The target was a bacterial GIY-YIG nuclease family protein.

Target sequence: MPQHEYFVYIMASSTGTLYVGVTSNLEKRVVEHQQGLIEGFTKKYGCNKLIYFEQTSDVRSALEREKQIKNWRREKKQNLLKTLNPQWKDLSLEW

Starting nanobody (VHH), numbered sequentially along the chain: QVQLVESGGGLVQPGRSLRLSCAASGYSSPIWTAAWYRQAPGKQRELVASIIGPSVTNYADSVKGRFTISRDNGKNTVYLQMNSLKPEDTAVYYCNVSPDYYWGQGTQVTVSS

The predicted pose of the binder on its target:
Amino acid sequence: MPQHEYFVYIMASSTGTLYVGVTSNLEKRVVEHQQGLIEGFTKKYGCNKLIYFEQTSDVRSALEREKQIKNWRREKKQNLLKTLNPQWKDLSLEW
Amino acid sequence: QVQLVESGGGLVQPGRSLRLSCAASGYSSPIWTAAWYRQAPGKQRELVASIIGPSVTNYADSVKGRFTISRDNGKNTVYLQMNSLKPEDTAVYYCNVSPDYYWGQGTQVTVSS
């Protein structure tokens, strides 16, 4: 059976503005953000740096997780990053 | 549904090594985001090590240079290699592949003379 994979991810600007998204194709979506091909928040604020992602095979879990993280205060999003990427390294540079 | 099974714990003498394994089912391989936590009796659970993406790893100061997190791309498995074990490393160790999401039963590590 085809394997389905979903990603909840966080993009950041150079000034620390955060964007939370969900996608079935993380590499393509990140490139689209970096190239300015997606109108809206990330293009407006230059959120071109992938600083976090997590994966699941369950689309409902991914959508609920995206909604959950989007609703967090900034400090709680930052606590997640302190655990997994405290230096905010761009994860897309090592693909 | 994601299920996590930790293994590899045991009773060992100080200075010895253990390798913990975390097997994930319900996940597409490879596991790109994972962390190991530990909880000693009466204490809060603390981060031990994490890995995200191909190579970004982080370690608690208390384990830097002694512990190594890694993954096996072909087996949906994350490891924690624990060298130079100390009595203060005694705890139940848990893996997590979606932070704040799923916790398994854990595996007990006891370091004692």
């Amino acid at each position: 059976m085809p394997q389905h994979e979903y990603f909840v991810y966080i993009m950041a600007s150079s000034t620390g503005t955060l964007y939370v998204g969900v996608t079935s194709n993380l590499e393509k979506r990140v490139v689209e953000h970096q190239q300015g091909l997606i109108e809206g928040f990330t293009k407006k604020y230059g959120c071109n740096k992938l600083i976090y992602f997590e994966q699941t095979s369950d689309v409902r879990s991914a959508l609920e997780r995206e909604k959950q993280i989007k609703n967090w205060r900034r400090e709680k999003k930052q606590n997640l990053l302190k655990t997994l990427n405290p230096q905010w390294k761009d994860l897309s540079l090592e693909w | 549904q994601v299920q996590l099974v930790e293994s590899g714990g045991g009773l060992v003498q100080p200075g010895r090594s253990l390798r913990l394994s975390c097997a994930a089912s319900g996940y597409s391989s490879p596991i790109w985001t994972a962390a190991w936590y530990r909880q000693a009796p009466g204490k809060q659970r603390e981060l031990v090590a994490s890995i995200i993406g191909p190579s970004v790893t982080n370690y608690a100061d208390s384990v830097k240079g002694r512990f190594t997190i890694s993954r096996d791309n072909g087996k949906n498995t994350v490891y924690l290699q624990m060298n130079s074990l100390k009595p203060e490393d005694t705890a139940v160790y848990y893996c997590n592949v979606s932070p704040d999401y799923y916790w398994g039963q854990g595996t007990q590590v006891t370091v004692s003379s």

All structures and binding outcomes described here were computed predictions, not measurements.

## Round 1: position 58

The first mutation was N to D at position 58 in the binder's CDR2. The asparagine had hydrogen-bonded to the backbone of target L84 and rested against P86. The modelled interface deteriorated, and the starting design remained the current lead. The variant could not be placed reliably, perhaps because aspartate cannot donate a hydrogen bond as asparagine can.

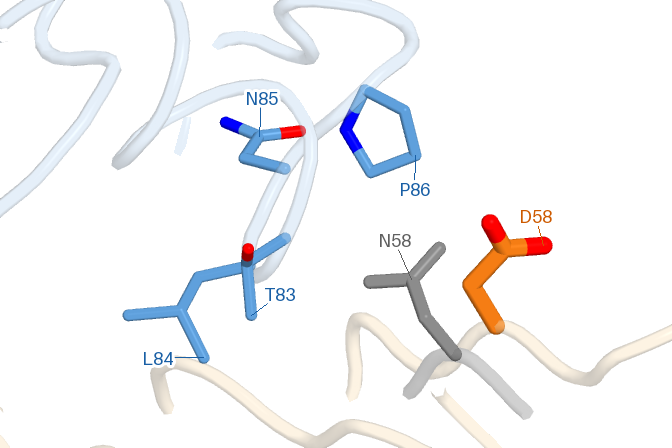
N to D at position 58, with the old side chain gray, the new one orange, and target T83, L84, N85 and P86 blue. In every panel, a dashed line is a polar contact in that particular model; the text goes by what most predictions agree on, which may be fewer bonds.

## Round 2: position 101

In CDR3, Y to R at position 101 replaced a ring that lay against target R65. The modelled interface improved greatly, making this the current lead. Arginine formed a salt bridge with target E64 and a hydrogen bond to the S61 backbone, while binder T33 gained contact with target Y52 and E54. These gains apparently outweighed repulsion from R65, which the arginine also touched.

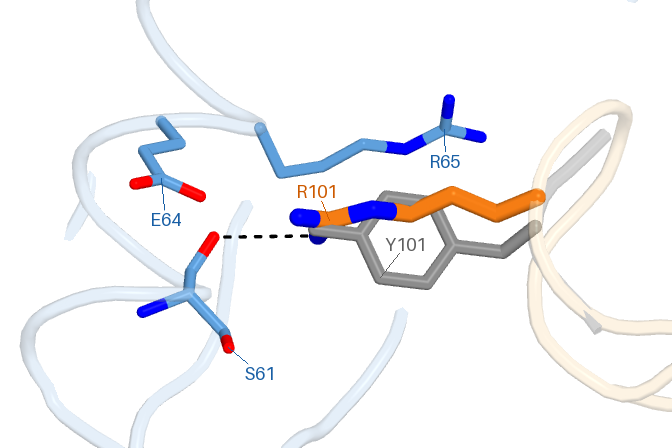
Y to R at position 101, beside target S61, E64 and R65.

## Round 3: positions 50 and 53

S to T at position 50 came with G to S at position 53. The original serine had hydrogen-bonded to the target's T83 backbone and touched L84, while the glycine grazed F53 and E94. The pair was expected to reduce affinity sharply and was dropped. No dependable binding arrangement emerged, and crowding at either position could have been responsible.

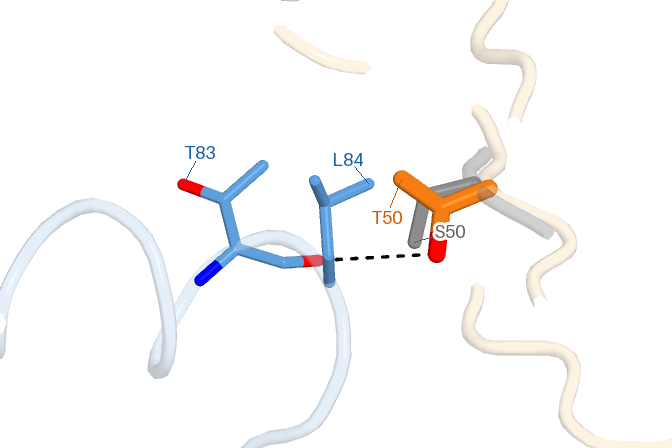
S to T at position 50, beside target T83 and L84.

## Round 4: position 28

S to F at position 28 altered a CDR1 residue that touched target E5 and made a backbone hydrogen bond to Q55. The modelled interface deteriorated, so serine stayed. Phenylalanine met target Q3 instead, and binder T33 lost its packing against target Y52 and E54, suggesting that the bulky ring displaced the loop.

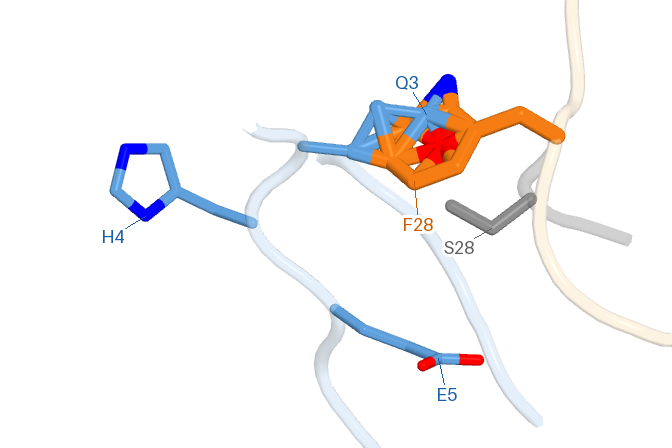
S to F at position 28, near target Q3, H4 and E5.

## Round 5: positions 28 and 50

This round combined S to T at position 28 with S to Y at position 50. The first serine had contacted target E5 and Q55, the second T83 and L84. A large deterioration of the modelled interface followed, and neither mutation was kept. The binder's placement became uncertain. Tyrosine may have been too large for its site, though its effect was not isolated.

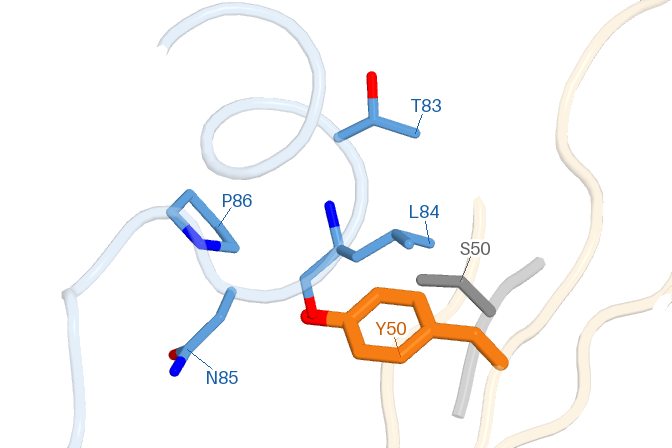
S to Y at position 50, with target T83, L84, N85 and P86.

## Round 6: position 101

R to E at position 101 reversed the charge of the residue engaging target S61, E64 and R65. This was expected to reduce affinity greatly, and arginine was retained. Glutamate only brushed R65, and hydrogen bonds from binder W32 and S98 to target Q55 and E54, respectively, disappeared. Repulsion from target E64 plausibly outweighed any attraction to R65.

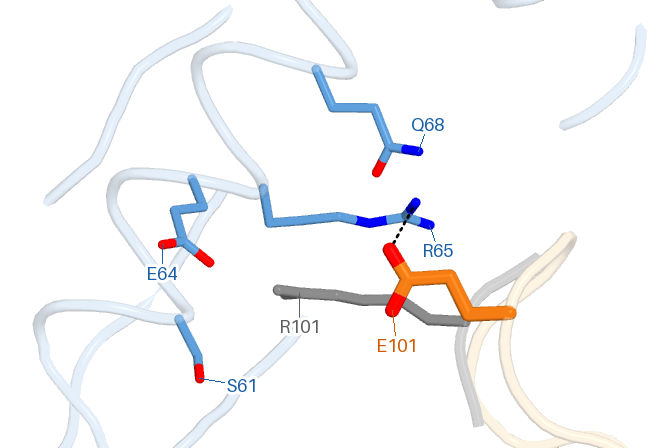
R to E at position 101, with target S61, E64, R65 and Q68.

## Round 7: position 56

V to T at position 56 put a hydroxyl on a side chain resting against target L91. The modelled interface was essentially unchanged, and valine stayed. The similarly shaped threonine preserved that contact and hydrogen-bonded to target E94, but binder T33 lost contact with target Y52, possibly offsetting the gain.

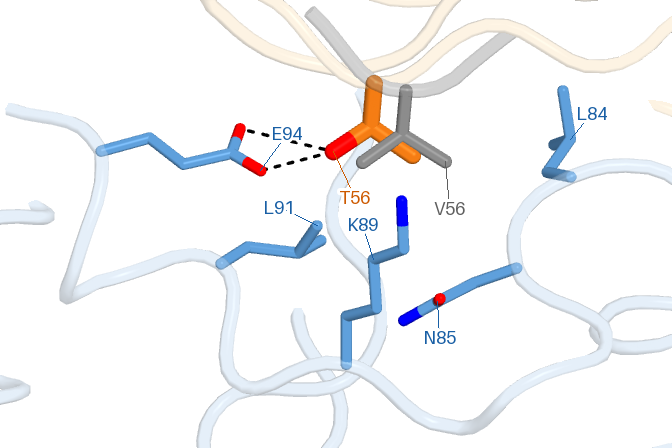
V to T at position 56, among target L84, N85, K89, L91 and E94.

## Round 8: positions 54 and 98

P to G at position 54 was paired with S to N at position 98. Proline had leaned on target E94, and serine had hydrogen-bonded to target E54. Together the mutations were expected to enhance affinity, and both entered the current lead.

Glycine made a backbone hydrogen bond to E94, while asparagine lay against E54. CDR1 also rearranged: binder Y27, S28 and P30 gave up some contacts with target Q55, as S28 bonded to target S57 and binder S29 settled against target Q55 and T56. Glycine's flexibility may have helped, but neither mutation could be credited alone.

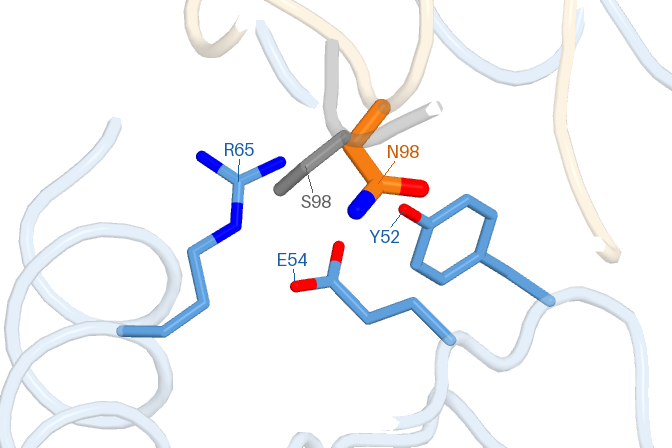
S to N at position 98, near target Y52, E54 and R65.

## Round 9: position 33

T to A at position 33 shortened a residue that touched target Y52 and L84 and hydrogen-bonded to the F53 backbone. The modelled interface improved, and alanine was carried forward. It kept only the Y52 contact, and binder N58 lost a hydrogen bond to the target's T83 backbone. The contacts did not explain the gain.

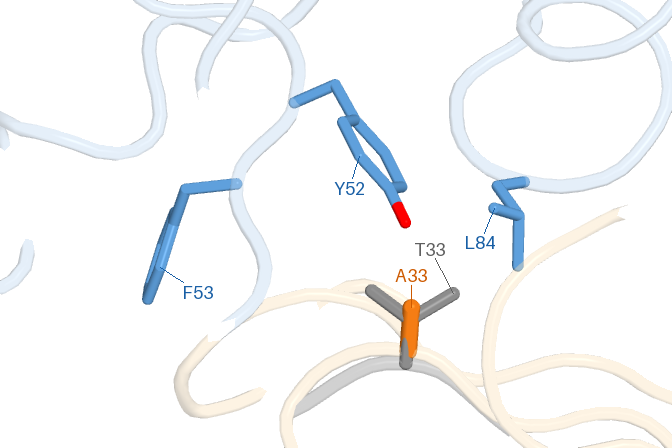
T to A at position 33, with target Y52, F53 and L84.

## Round 10: position 55

S to A at position 55 changed a residue that hydrogen-bonded to target E94 through both backbone and side chain. Predicted affinity held about level, and serine remained. Alanine preserved the backbone bond, suggesting that the hydroxyl contributed little.

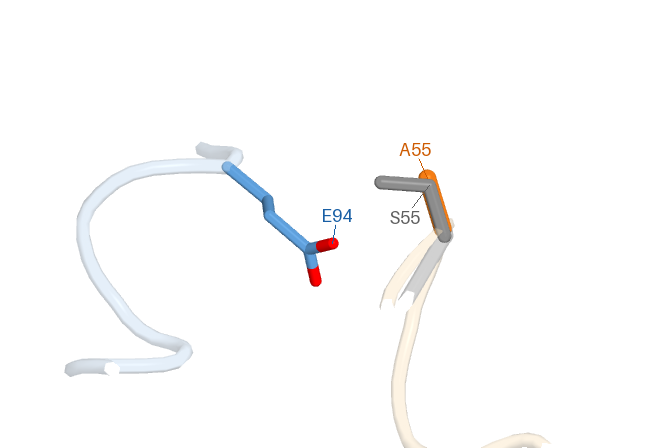
S to A at position 55, beside target E94.

## Round 11: positions 99 and 100

P to A at position 99 accompanied D to N at position 100. Proline had nestled against target Y52, L80 and L84, with a backbone hydrogen bond to R65. Aspartate had touched target W72 and formed a salt bridge with K76. The modelled interface deteriorated severely, and both mutations were discarded.

The binder shifted, bringing A99 to target F53 and W95 and N100 to the target's E94 backbone, while binder S50 lost its bond to target T83. Removing nonpolar packing and a charge together probably unseated CDR3.

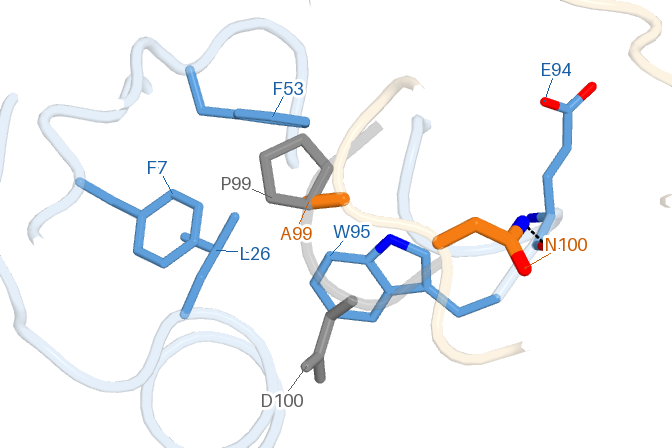
P to A at position 99 and D to N at position 100, with the old binder overlaid on the new pose near target F7, L26, F53, E94 and W95.

## Round 12: position 52

I to L at position 52 reshaped a side chain lying against target Y52, L84 and L91. The modelled interface was about as good as before, so isoleucine stayed. Leucine kept these contacts and added target N85, suggesting that either aliphatic shape suited this hydrophobic patch.

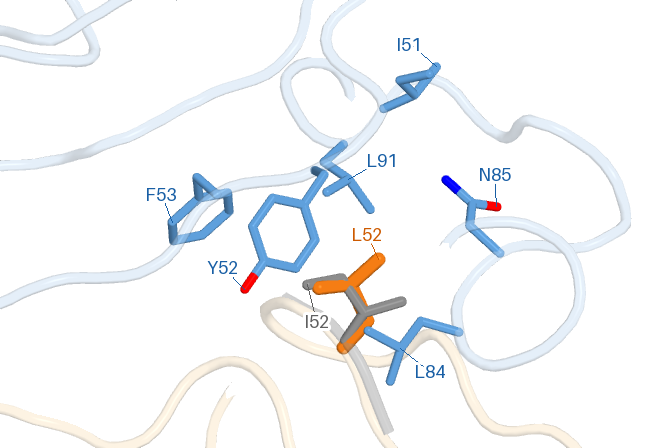
I to L at position 52, among target Y52, L84, N85 and L91.

## Round 13: position 100

D to M at position 100 replaced the acidic residue that touched target W72 and paired with K76. The mutation was expected to reduce affinity substantially and was not kept. No trustworthy placement was found. Loss of the salt bridge was a likely cause, consistent with the neutral asparagine in round 11.

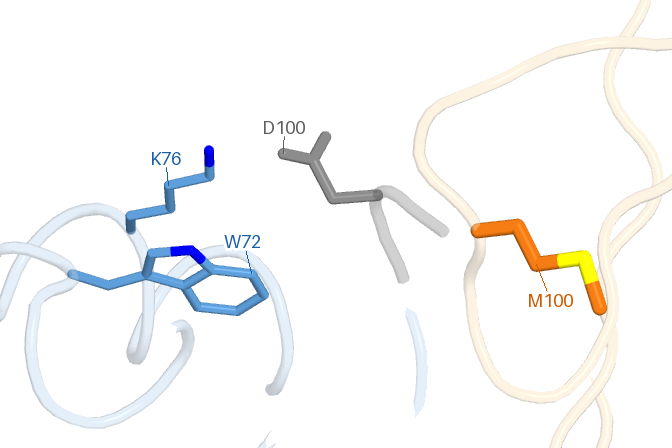
D to M at position 100, with the variant overlaid on the earlier pose beside target W72 and K76.

## Round 14: position 53

G to N at position 53 added a side chain where glycine had only skimmed target F53 and E94. The modelled interface deteriorated markedly, and the current lead stood. Asparagine packed against F53, and binder W32 and I52 gained contacts. However, I52 lost target Y52, and binder G54 and S55 lost their backbone bonds to E94. Making room for the side chain seemingly distorted CDR2.

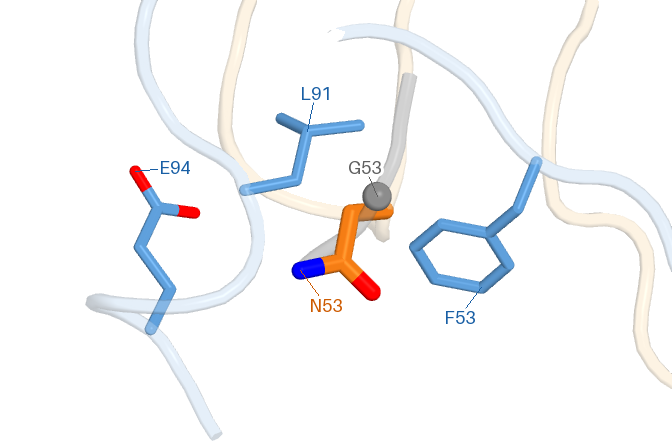
G to N at position 53, with target F53, L91 and E94.

## Round 15: position 54

G to S at position 54 modified a residue whose backbone hydrogen-bonded to target E94. Little change in affinity was expected, and glycine was retained. Serine kept the bond and also rested against E94, so this position appeared to have room for a small side chain.

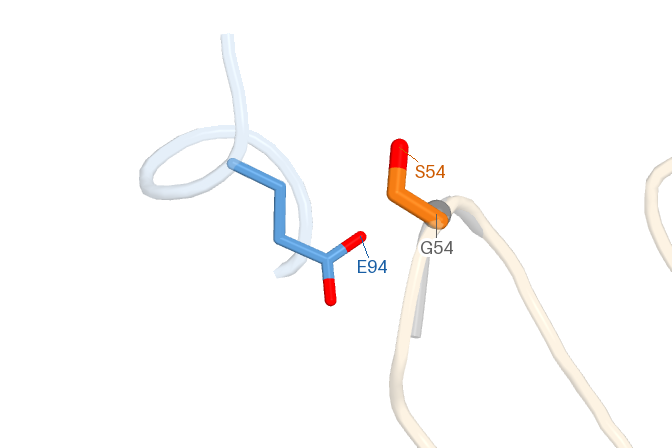
G to S at position 54, beside target E94.

## Round 16: position 53

G to W at position 53 placed a large ring where glycine lightly touched target F53 and E94. The modelled interface deteriorated greatly, and glycine stayed. The variant had no reliable bound position. As with serine and asparagine here, lack of space or a need for glycine's backbone flexibility could explain the result.

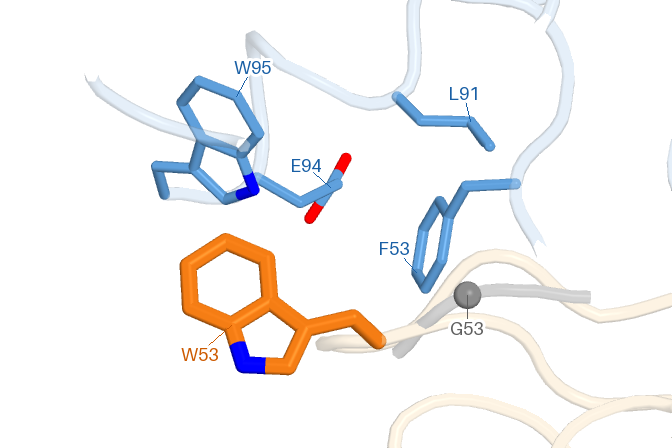
G to W at position 53, with target F53, L91, E94 and W95.

## The final design and the target's preferences

The best design came from round 9 and carried T to A at position 33, P to G at position 54, S to N at position 98 and Y to R at position 101. Its interface was confidently modelled and greatly improved over the start.

Final sequence: QVQLVESGGGLVQPGRSLRLSCAASGYSSPIWAAAWYRQAPGKQRELVASIIGGSVTNYADSVKGRFTISRDNGKNTVYLQMNSLKPEDTAVYYCNVNPDRYWGQGTQVTVSS

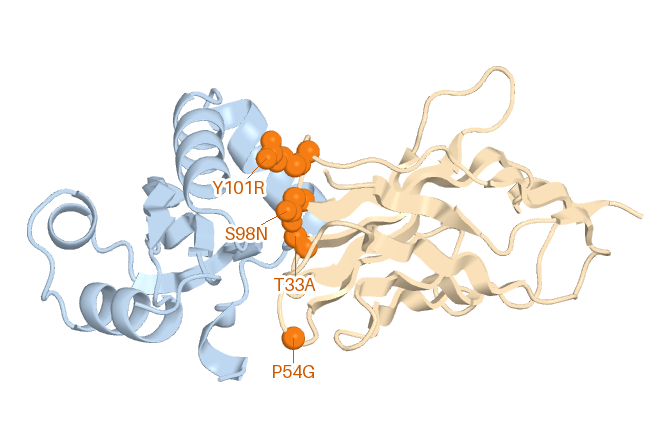
The whole final complex, with the target pale blue, the binder pale orange and the mutated side chains as orange spheres.

The predictions favored nonpolar binder residues, I52 and P99, against the target patch formed by Y52, L80, L84 and L91, with a small alanine nearby at position 33. Hydrogen bonds flanked this patch, joining CDR1 to target Q55 and S57, binder S50 to target T83, and the backbone of binder G54 and S55 to target E94.

In CDR3, they favored aspartate at position 100, facing target K76, and arginine at position 101. The arginine's bonds to target S61 and E64 were absent from the final model, however, leaving the basis of that preference uncertain.

Conservative mutations at binder positions 52, 54, 55 and 56 were tolerated without predicted gain. The predictions argued against replacing G53, neutralizing D100, placing an acid at position 58 or 101, or putting a bulky ring at position 28. They also favored keeping S50 and P99, although that evidence came only from paired mutations.